Q: The target is a SpoVG family protein from an unclassified Hydrogenobaculum.

Target sequence: MNVYIEKFYSFEVDYRNYRVLGYVDVKLENAVRLKYIKVLQNKLDNSVFLQMPTCKDSKKPFFELLDQNITEYIKQNVLKMLSENL

Starting binder: GLYSNEEAIEILDAYKYAFADELYTLLDLPPEEAQRIGRQASRIFDKNVREVKKNSNSKFAKRKVKELKKEAKKLLKEVKKEVKAQ

A model of the two together, with the target as the first chain:
Amino acid sequence: MNVYIEKFYSFEVDYRNYRVLGYVDVKLENAVRLKYIKVLQNKLDNSVFLQMPTCKDSKKPFFELLDQNITEYIKQNVLKMLSENL
Amino acid sequence: GLYSNEEAIEILDAYKYAFADELYTLLDLPPEEAQRIGRQASRIFDKNVREVKKNSNSKFAKRKVKELKKEAKKLLKEVKKEVKAQ
Repeated sequence: MNVYIEKFYSFEVDYRNYRVLGYVDVKLENAVRLKYIKVLQNKLDNSVFLQMPTCKDSKKPFFELLDQNITEYIKQNVLKMLSENL
Repeated sequence: GLYSNEEAIEILDAYKYAFADELYTLLDLPPEEAQRIGRQASRIFDKNVREVKKNSNSKFAKRKVKELKKEAKKLLKEVKKEVKAQ
């Protein structure tokens, strides 16, 4: 699967147990653009995790990635991008 | 780097989305306060978009993006303090 990070919007917000690092737009297989995926960091172990855009009324994501390998591919590409900016 | 006006507008729209998303995460604000903050943010973002549309200078567009990001973060910090004071 081809994953391309199109844009990262750095927007840091500090919360009690985690911090938001920003939002990312990705393109999958040159066919699907997923916009505004939130990038978060756990404050305890500094691990990075993703959150799909969420409907504010229902608190449910607008879409879900059912294959966790896709989520992992996106996460690894985000981590690579973040390390290149450090 | 050179921003096109469309790129600058897209970036400004992304930060408007990021601000609104984090505002909803932080807050169970009274409706009047939520409307006031939403109007303030909307005015700031819309003003910057109009200015970028009028001026095709990429340094100007990049500066407006940086200023907007800073103002949005400042507004979120103010909201965060108000919620904690309640």

A: The structures and binding effects are all computed, not measured, and could be mistaken.

Q: I'm thinking about A14L in the binder's first helix, where A14 rests against the target's Y9 and Y36. Is it worth it?

A: Probably not; binding is predicted to fall. The variant has no reliable placement on the target. Alanine probably lets the helix lie close to those rings, with too little room for leucine. The starting sequence remains the working design.

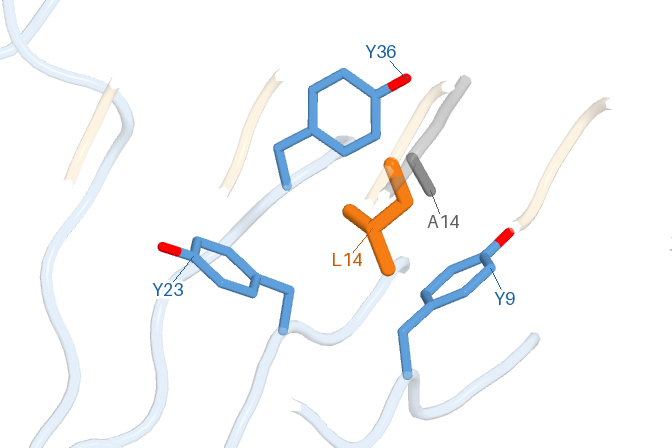
A14L near the target's Y9, Y23 and Y36, with the old side chain gray, the new one orange and target residues blue. Each close-up shows one of several predicted models, with close polar atoms joined by dashes; the text follows the consensus of the predictions, so the two can differ.

Q: Is predicted binding lost with A14S+K73A? Besides A14, this changes K73 in the binder's third helix, which lies against the target's F11.

A: Yes, it declines sharply, so neither substitution is kept. Again the binder finds no convincing position. Serine may be too polar between the tyrosines, and alanine may leave F11 exposed, but their effects can't be separated.

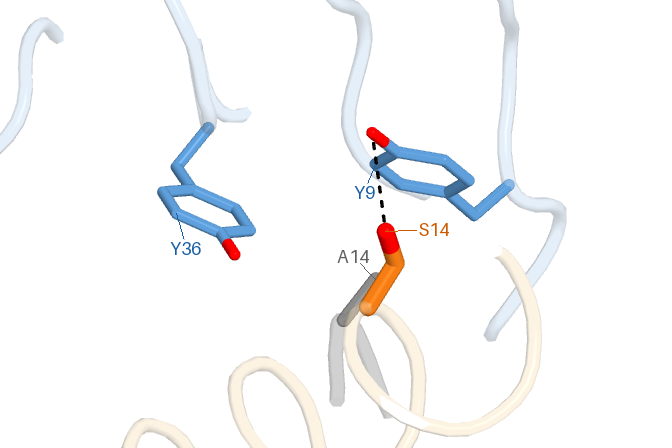
A14S beside the target's Y9 and Y36.

Q: Does F19W strengthen the binder's hold? F19, in the first helix, only grazes the target's F11.

A: Yes, it is predicted to strengthen binding, and F19W enters the working design. Tryptophan also just brushes F11, while the binder's E22 and T25 ease away from the target's V20 and Y15, respectively. These contacts don't explain the gain.

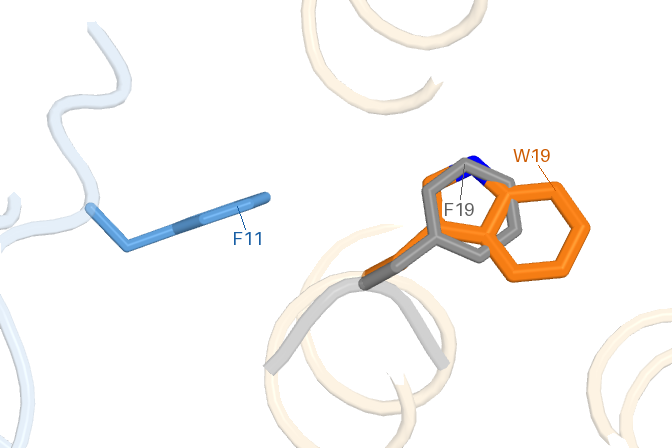
F19W with the target's F11.

Q: Does E22Y+T25S weaken or strengthen the grip? In the first helix, E22 touches the target's V13 and Y15, hydrogen-bonds to its Y15 and Y23, and forms a salt bridge with its K38. T25 skims the target's Y15, Y18 and K38.

A: It is predicted to weaken it, and the pair is dropped. Y22 lies against F11 and V13 without glutamate's polar bonds, and S25 only skims Y15. The binder shifts, and its K69 loses hold of the target's S10, F11 and E12. A bulky ring may disrupt this polar site, though T25S could contribute.

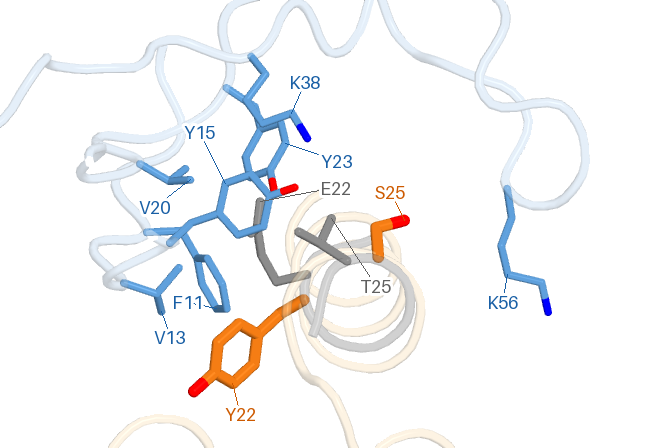
E22Y+T25S among the target's F11, V13, Y15, V20, Y23, K38 and K56.

Q: Will E22M, replacing that same hydrogen-bonding glutamate, let the binder engage more strongly?

A: No, far less strongly in the prediction, so E22 stays. No dependable bound arrangement emerges. Methionine has similar reach but is a poor hydrogen-bond partner, which suggests the target's Y15 and Y23 hydroxyls need more than a nonpolar neighbor.

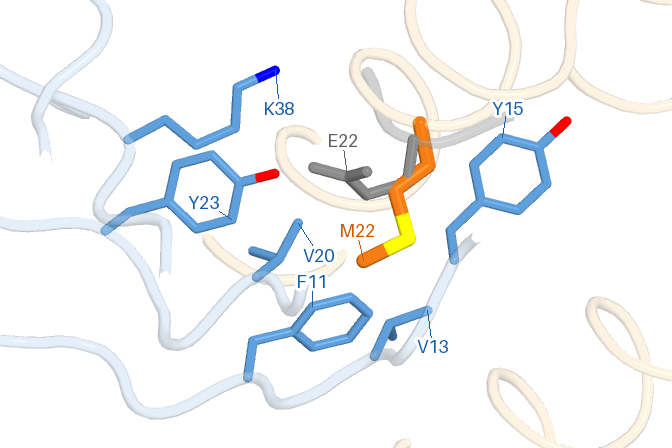
E22M with the target's F11, V13, Y15, V20, Y23 and K38.

Q: Would E22D bind less well than the working design? It shortens the acid that reaches the target's Y15, Y23 and K38.

A: Yes, much less well, by prediction, and it is set aside. Its position on the target is uncertain. Being one carbon shorter, aspartate may bury its charge without reaching K38 to offset it.

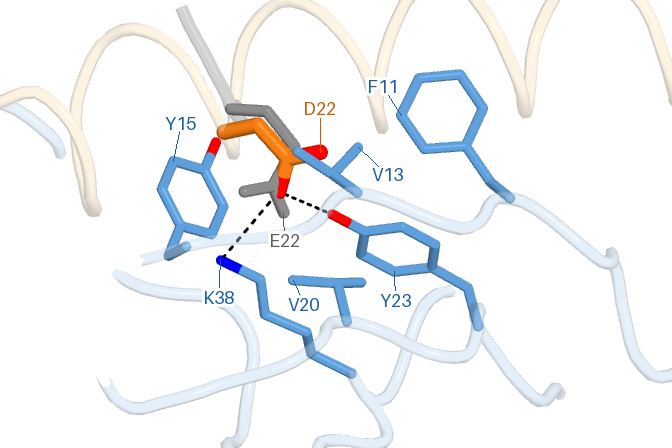
E22D with the target's F11, V13, Y15, V20, Y23 and K38.

Q: Is E22D+L76V worth considering? Along with that glutamate, it replaces L76, which presses on the target's F11 from the third helix.

A: Probably not; a large fall in binding is predicted, and neither is adopted. This variant also fails to settle into a clear position. E22D does comparable damage alone, so little can be inferred about valine.

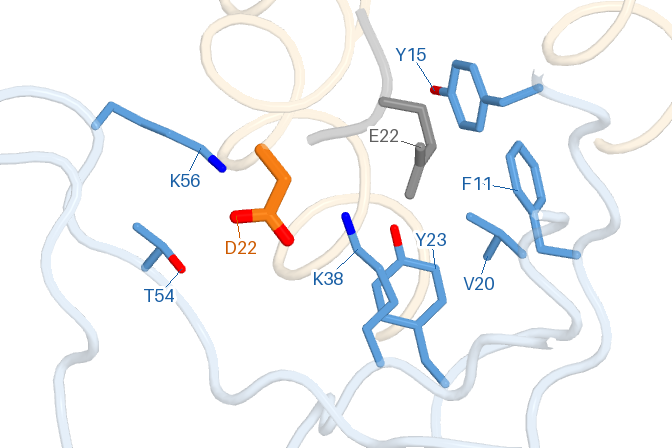
E22D, with the variant overlaid on the working design's pose, near the target's F11, Y15, V20, Y23, K38, T54 and K56.

Q: Is binding lost with K73L? The binder's K73 currently lies against the target's F11 and forms a salt bridge with its E12.

A: No, a gain is predicted, and K73L joins F19W in the working design. Leucine keeps the F11 contact, although both this position and the binder's K69 give up their bridges to E12. Covering the ring with a nonpolar side chain is probably worth more than those charge pairs.

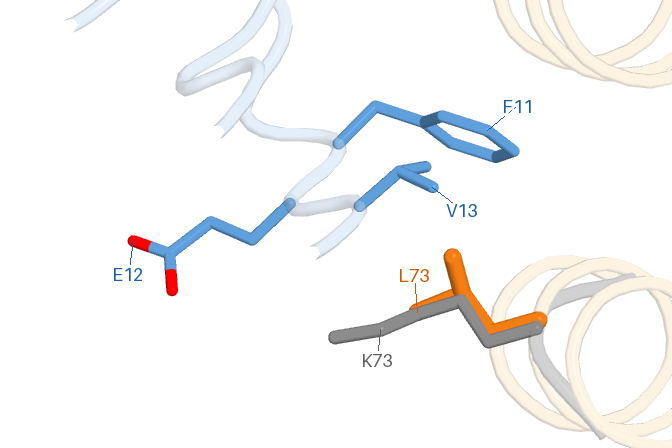
K73L beside the target's F11, E12 and V13.

Q: Does K69V strengthen the hold? From the third helix, K69 hydrogen-bonds to the backbone of the target's S10.

A: No, predicted binding gets much weaker, so K69 stays. Valine makes no lasting target contact. The binder's Y15 picks up a bond to the S10 backbone, but its E7 loses a salt bridge to the target's K7. Lysine's reach and hydrogen-bonding tip probably help anchor the third helix.

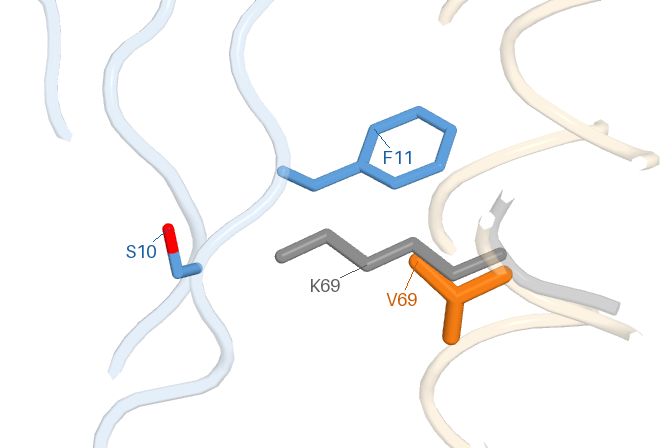
K69V near the target's S10 and F11.

Q: Which way does D13T+L73K move the grip? The binder's D13, in the first helix, hardly meets the target's Y36, while L73 sits on its F11.

A: It is predicted to weaken it greatly, and the pair is discarded. T13 stays marginal, K73 leans on the target's E12 instead of F11, and the bridge from binder E7 to target K7 disappears. Undoing the favorable leucine plausibly explains some of this, but D13T's share is unknown.

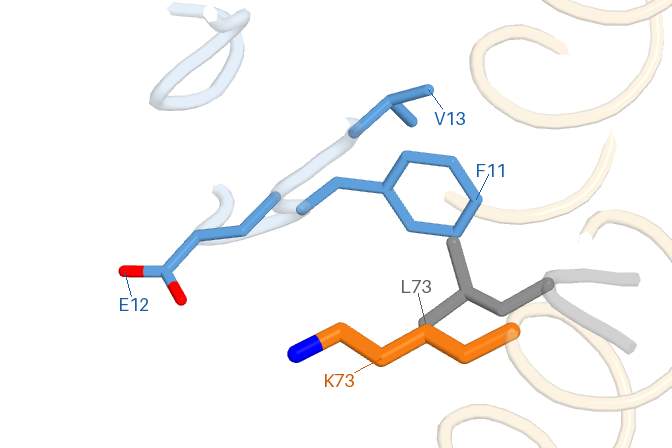
L73K beside the target's F11, E12 and V13.

Q: Will I11L+K16A make the binder engage more strongly? Both are in the first helix, where I11 nestles against the target's K7 and Y9, and K16 has no persistent target contact.

A: No, it is expected to engage less strongly, so neither carries forward. L11 keeps Y9 but loses K7, and A16 stays out of contact. Isoleucine's branching may fit better here, though losing K16 could also affect the binder itself.

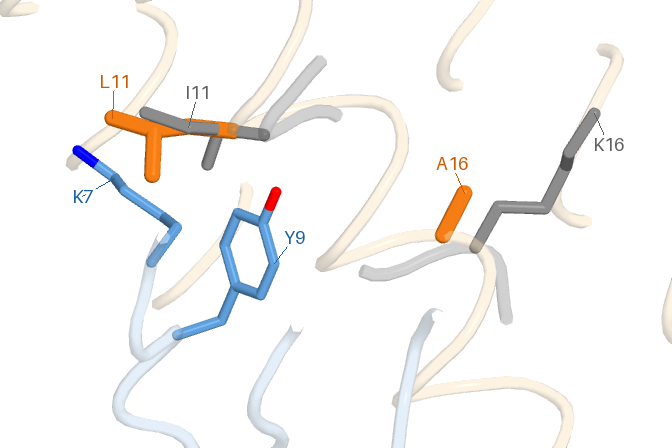
I11L+K16A with the target's K7 and Y9.

Q: Would L76Y bind less well than the working design, in which L76 rests on the target's F11?

A: Yes, far less well in the model, and L76 is retained. Tyrosine leaves F11 to touch the target's V13 and hydrogen-bond to its Y15. The binder's E10 gains a salt bridge to target K35, while its E7 loses the one to K7. The ring is probably too large for leucine's place, and the new bonds don't appear to compensate.

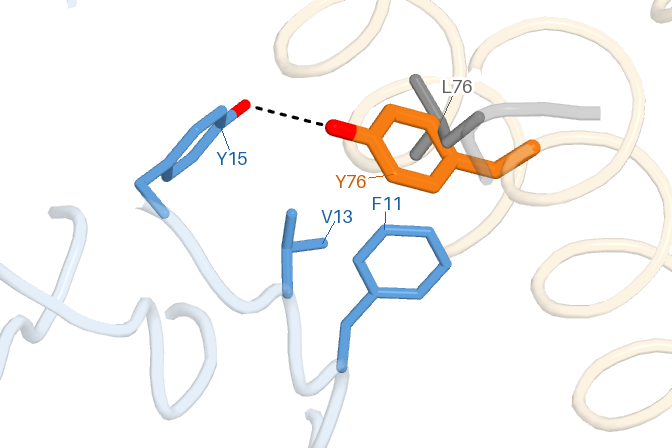
L76Y among the target's F11, V13 and Y15.

Q: What about E7Y, early in the first helix, where E7 pairs with the target's K7? Worth it?

A: Not for binding; essentially no change is expected, so E7 stays. Tyrosine lies against K7 instead. That contact may make up for the salt bridge, or this edge of the interface may simply matter little.

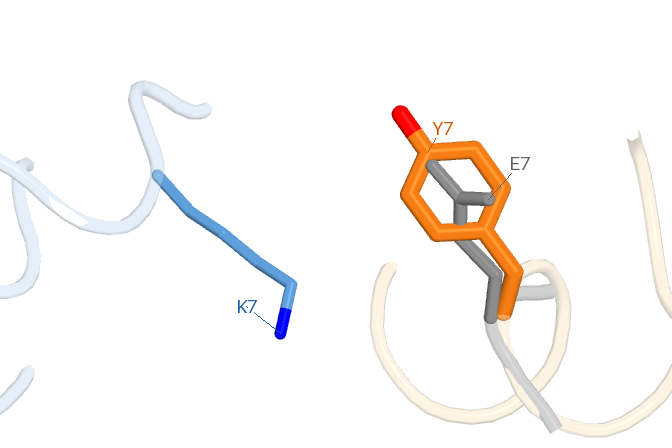
E7Y next to the target's K7.

Q: Is binding lost with W19F+E22N? The binder's W19 just brushes the target's F11. Its E22 now touches V13 and V20, hydrogen-bonds to the target's Y15 and Y23, and pairs with K38.

A: No, binding is predicted to improve. The working design takes both substitutions, which undoes F19W. F19 remains peripheral, while N22 keeps V13 and the hydrogen bonds to Y15 and Y23 but lets go of V20 and K38.

Asparagine is about the size of aspartate, yet it may satisfy the tyrosines without burying a charge. That would also fit the poor predictions for methionine and tyrosine, which lack a compact polar tip. Still, neither substitution appears alone on this background, so the credit belongs to the pair.

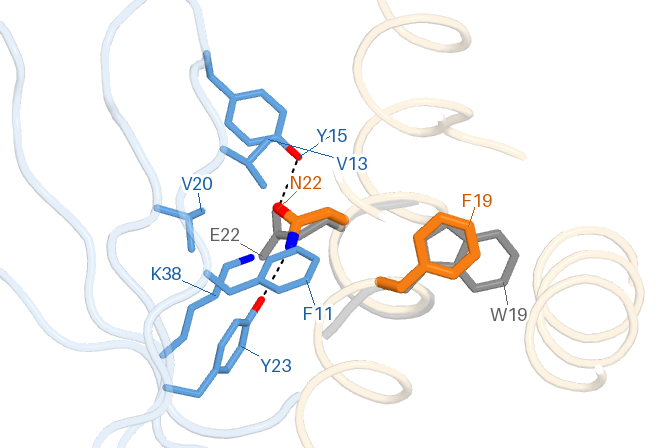
W19F+E22N with the target's F11, V13, Y15, V20, Y23 and K38.

Q: Does L73F strengthen the hold, putting a ring where the binder's leucine meets the target's F11?

A: No, binding is predicted to get weaker, and L73 stays. Phenylalanine touches both F11 and E12, but the binder's K69 comes away from F11. The larger side chain may crowd its neighbors, so being nonpolar seems insufficient without the right shape.

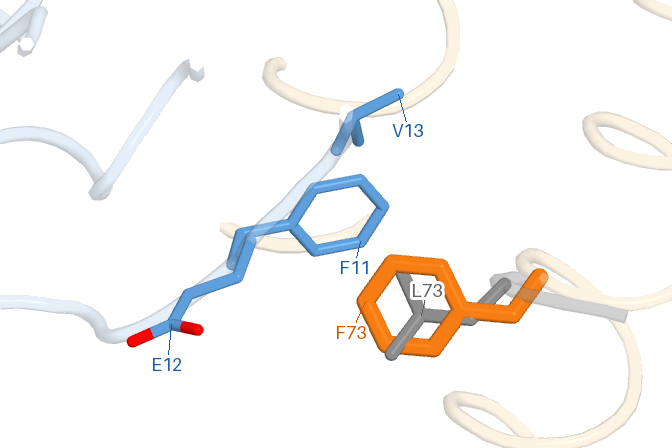
L73F beside the target's F11, E12 and V13.

Q: Does Y15N weaken or strengthen the grip? This is the binder's own Y15, in the first helix, lying against the target's F11.

A: It weakens the predicted grip, so the tyrosine is kept. Asparagine still reaches F11, but the binder's I11 loses touch with the target's K7. A small polar group probably covers F11 less well and gives this stretch of helix less support.

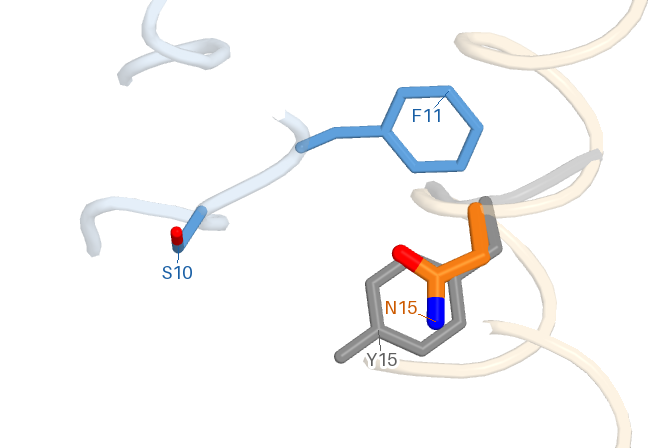
Y15N near the target's S10 and F11.

Q: Will V83A let the binder engage more strongly? V83 sits near the end of the third helix, with no regular target contact.

A: Yes, more strongly according to the prediction, and V83A enters the working design. Alanine doesn't engage the target either, but the binder's loop residue L27 now meets the target's Y15. Alanine favors helices more than valine does and takes less room, so it may help the loop settle, though that explanation is tentative.

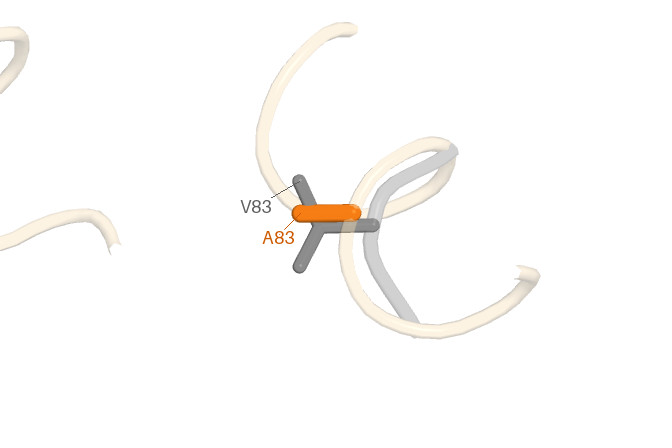
V83A, with no target residue close enough to be drawn.

Q: Which design comes out best overall?

A: The one carrying E22N+K73L+V83A. It is predicted to bind far better than the starting design, and its interface is modelled with confidence.

Final sequence: GLYSNEEAIEILDAYKYAFADNLYTLLDLPPEEAQRIGRQASRIFDKNVREVKKNSNSKFAKRKVKELKKEALKLLKEVKKEAKAQ

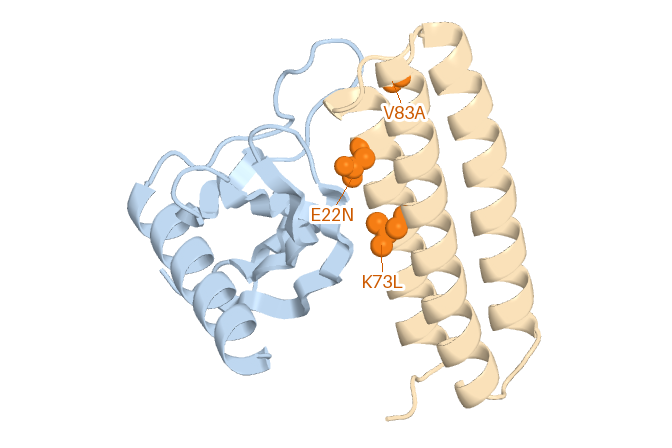
The whole final complex, with the target pale blue, the binder pale orange and side chains that differ from the start as orange spheres.

Q: What does this target want from a binder?

A: The predictions favor close nonpolar cover for the target's F11, supplied by the binder's Y15, A18, A72, L73 and L76. Leucine suits 73 and 76, and the larger rings tried there fare worse. At 69 they favor a long hydrogen-bond donor, lysine, that reaches the target's S10 backbone.

Along the first helix, they favor a small alanine at 14 against the target's Y9 and Y36 and, less certainly, isoleucine at 11. Position 22 seems to need a polar partner for the target's Y15 and Y23, with asparagine in the best design and glutamate also workable. The binder's Y17 on Y23 and Y36, D21 paired with K38, and K80 bonded to the D14 backbone also contribute contacts, but no variant probes them. Away from the interface, alanine is preferred to valine at 83.

The predictions argue against bulk at 14, methionine, aspartate or probably tyrosine at 22, a small polar residue at 15, and a short nonpolar one at 69. They give little reason to preserve salt bridges to the target's K7 or E12 at the expense of a close fit around F11.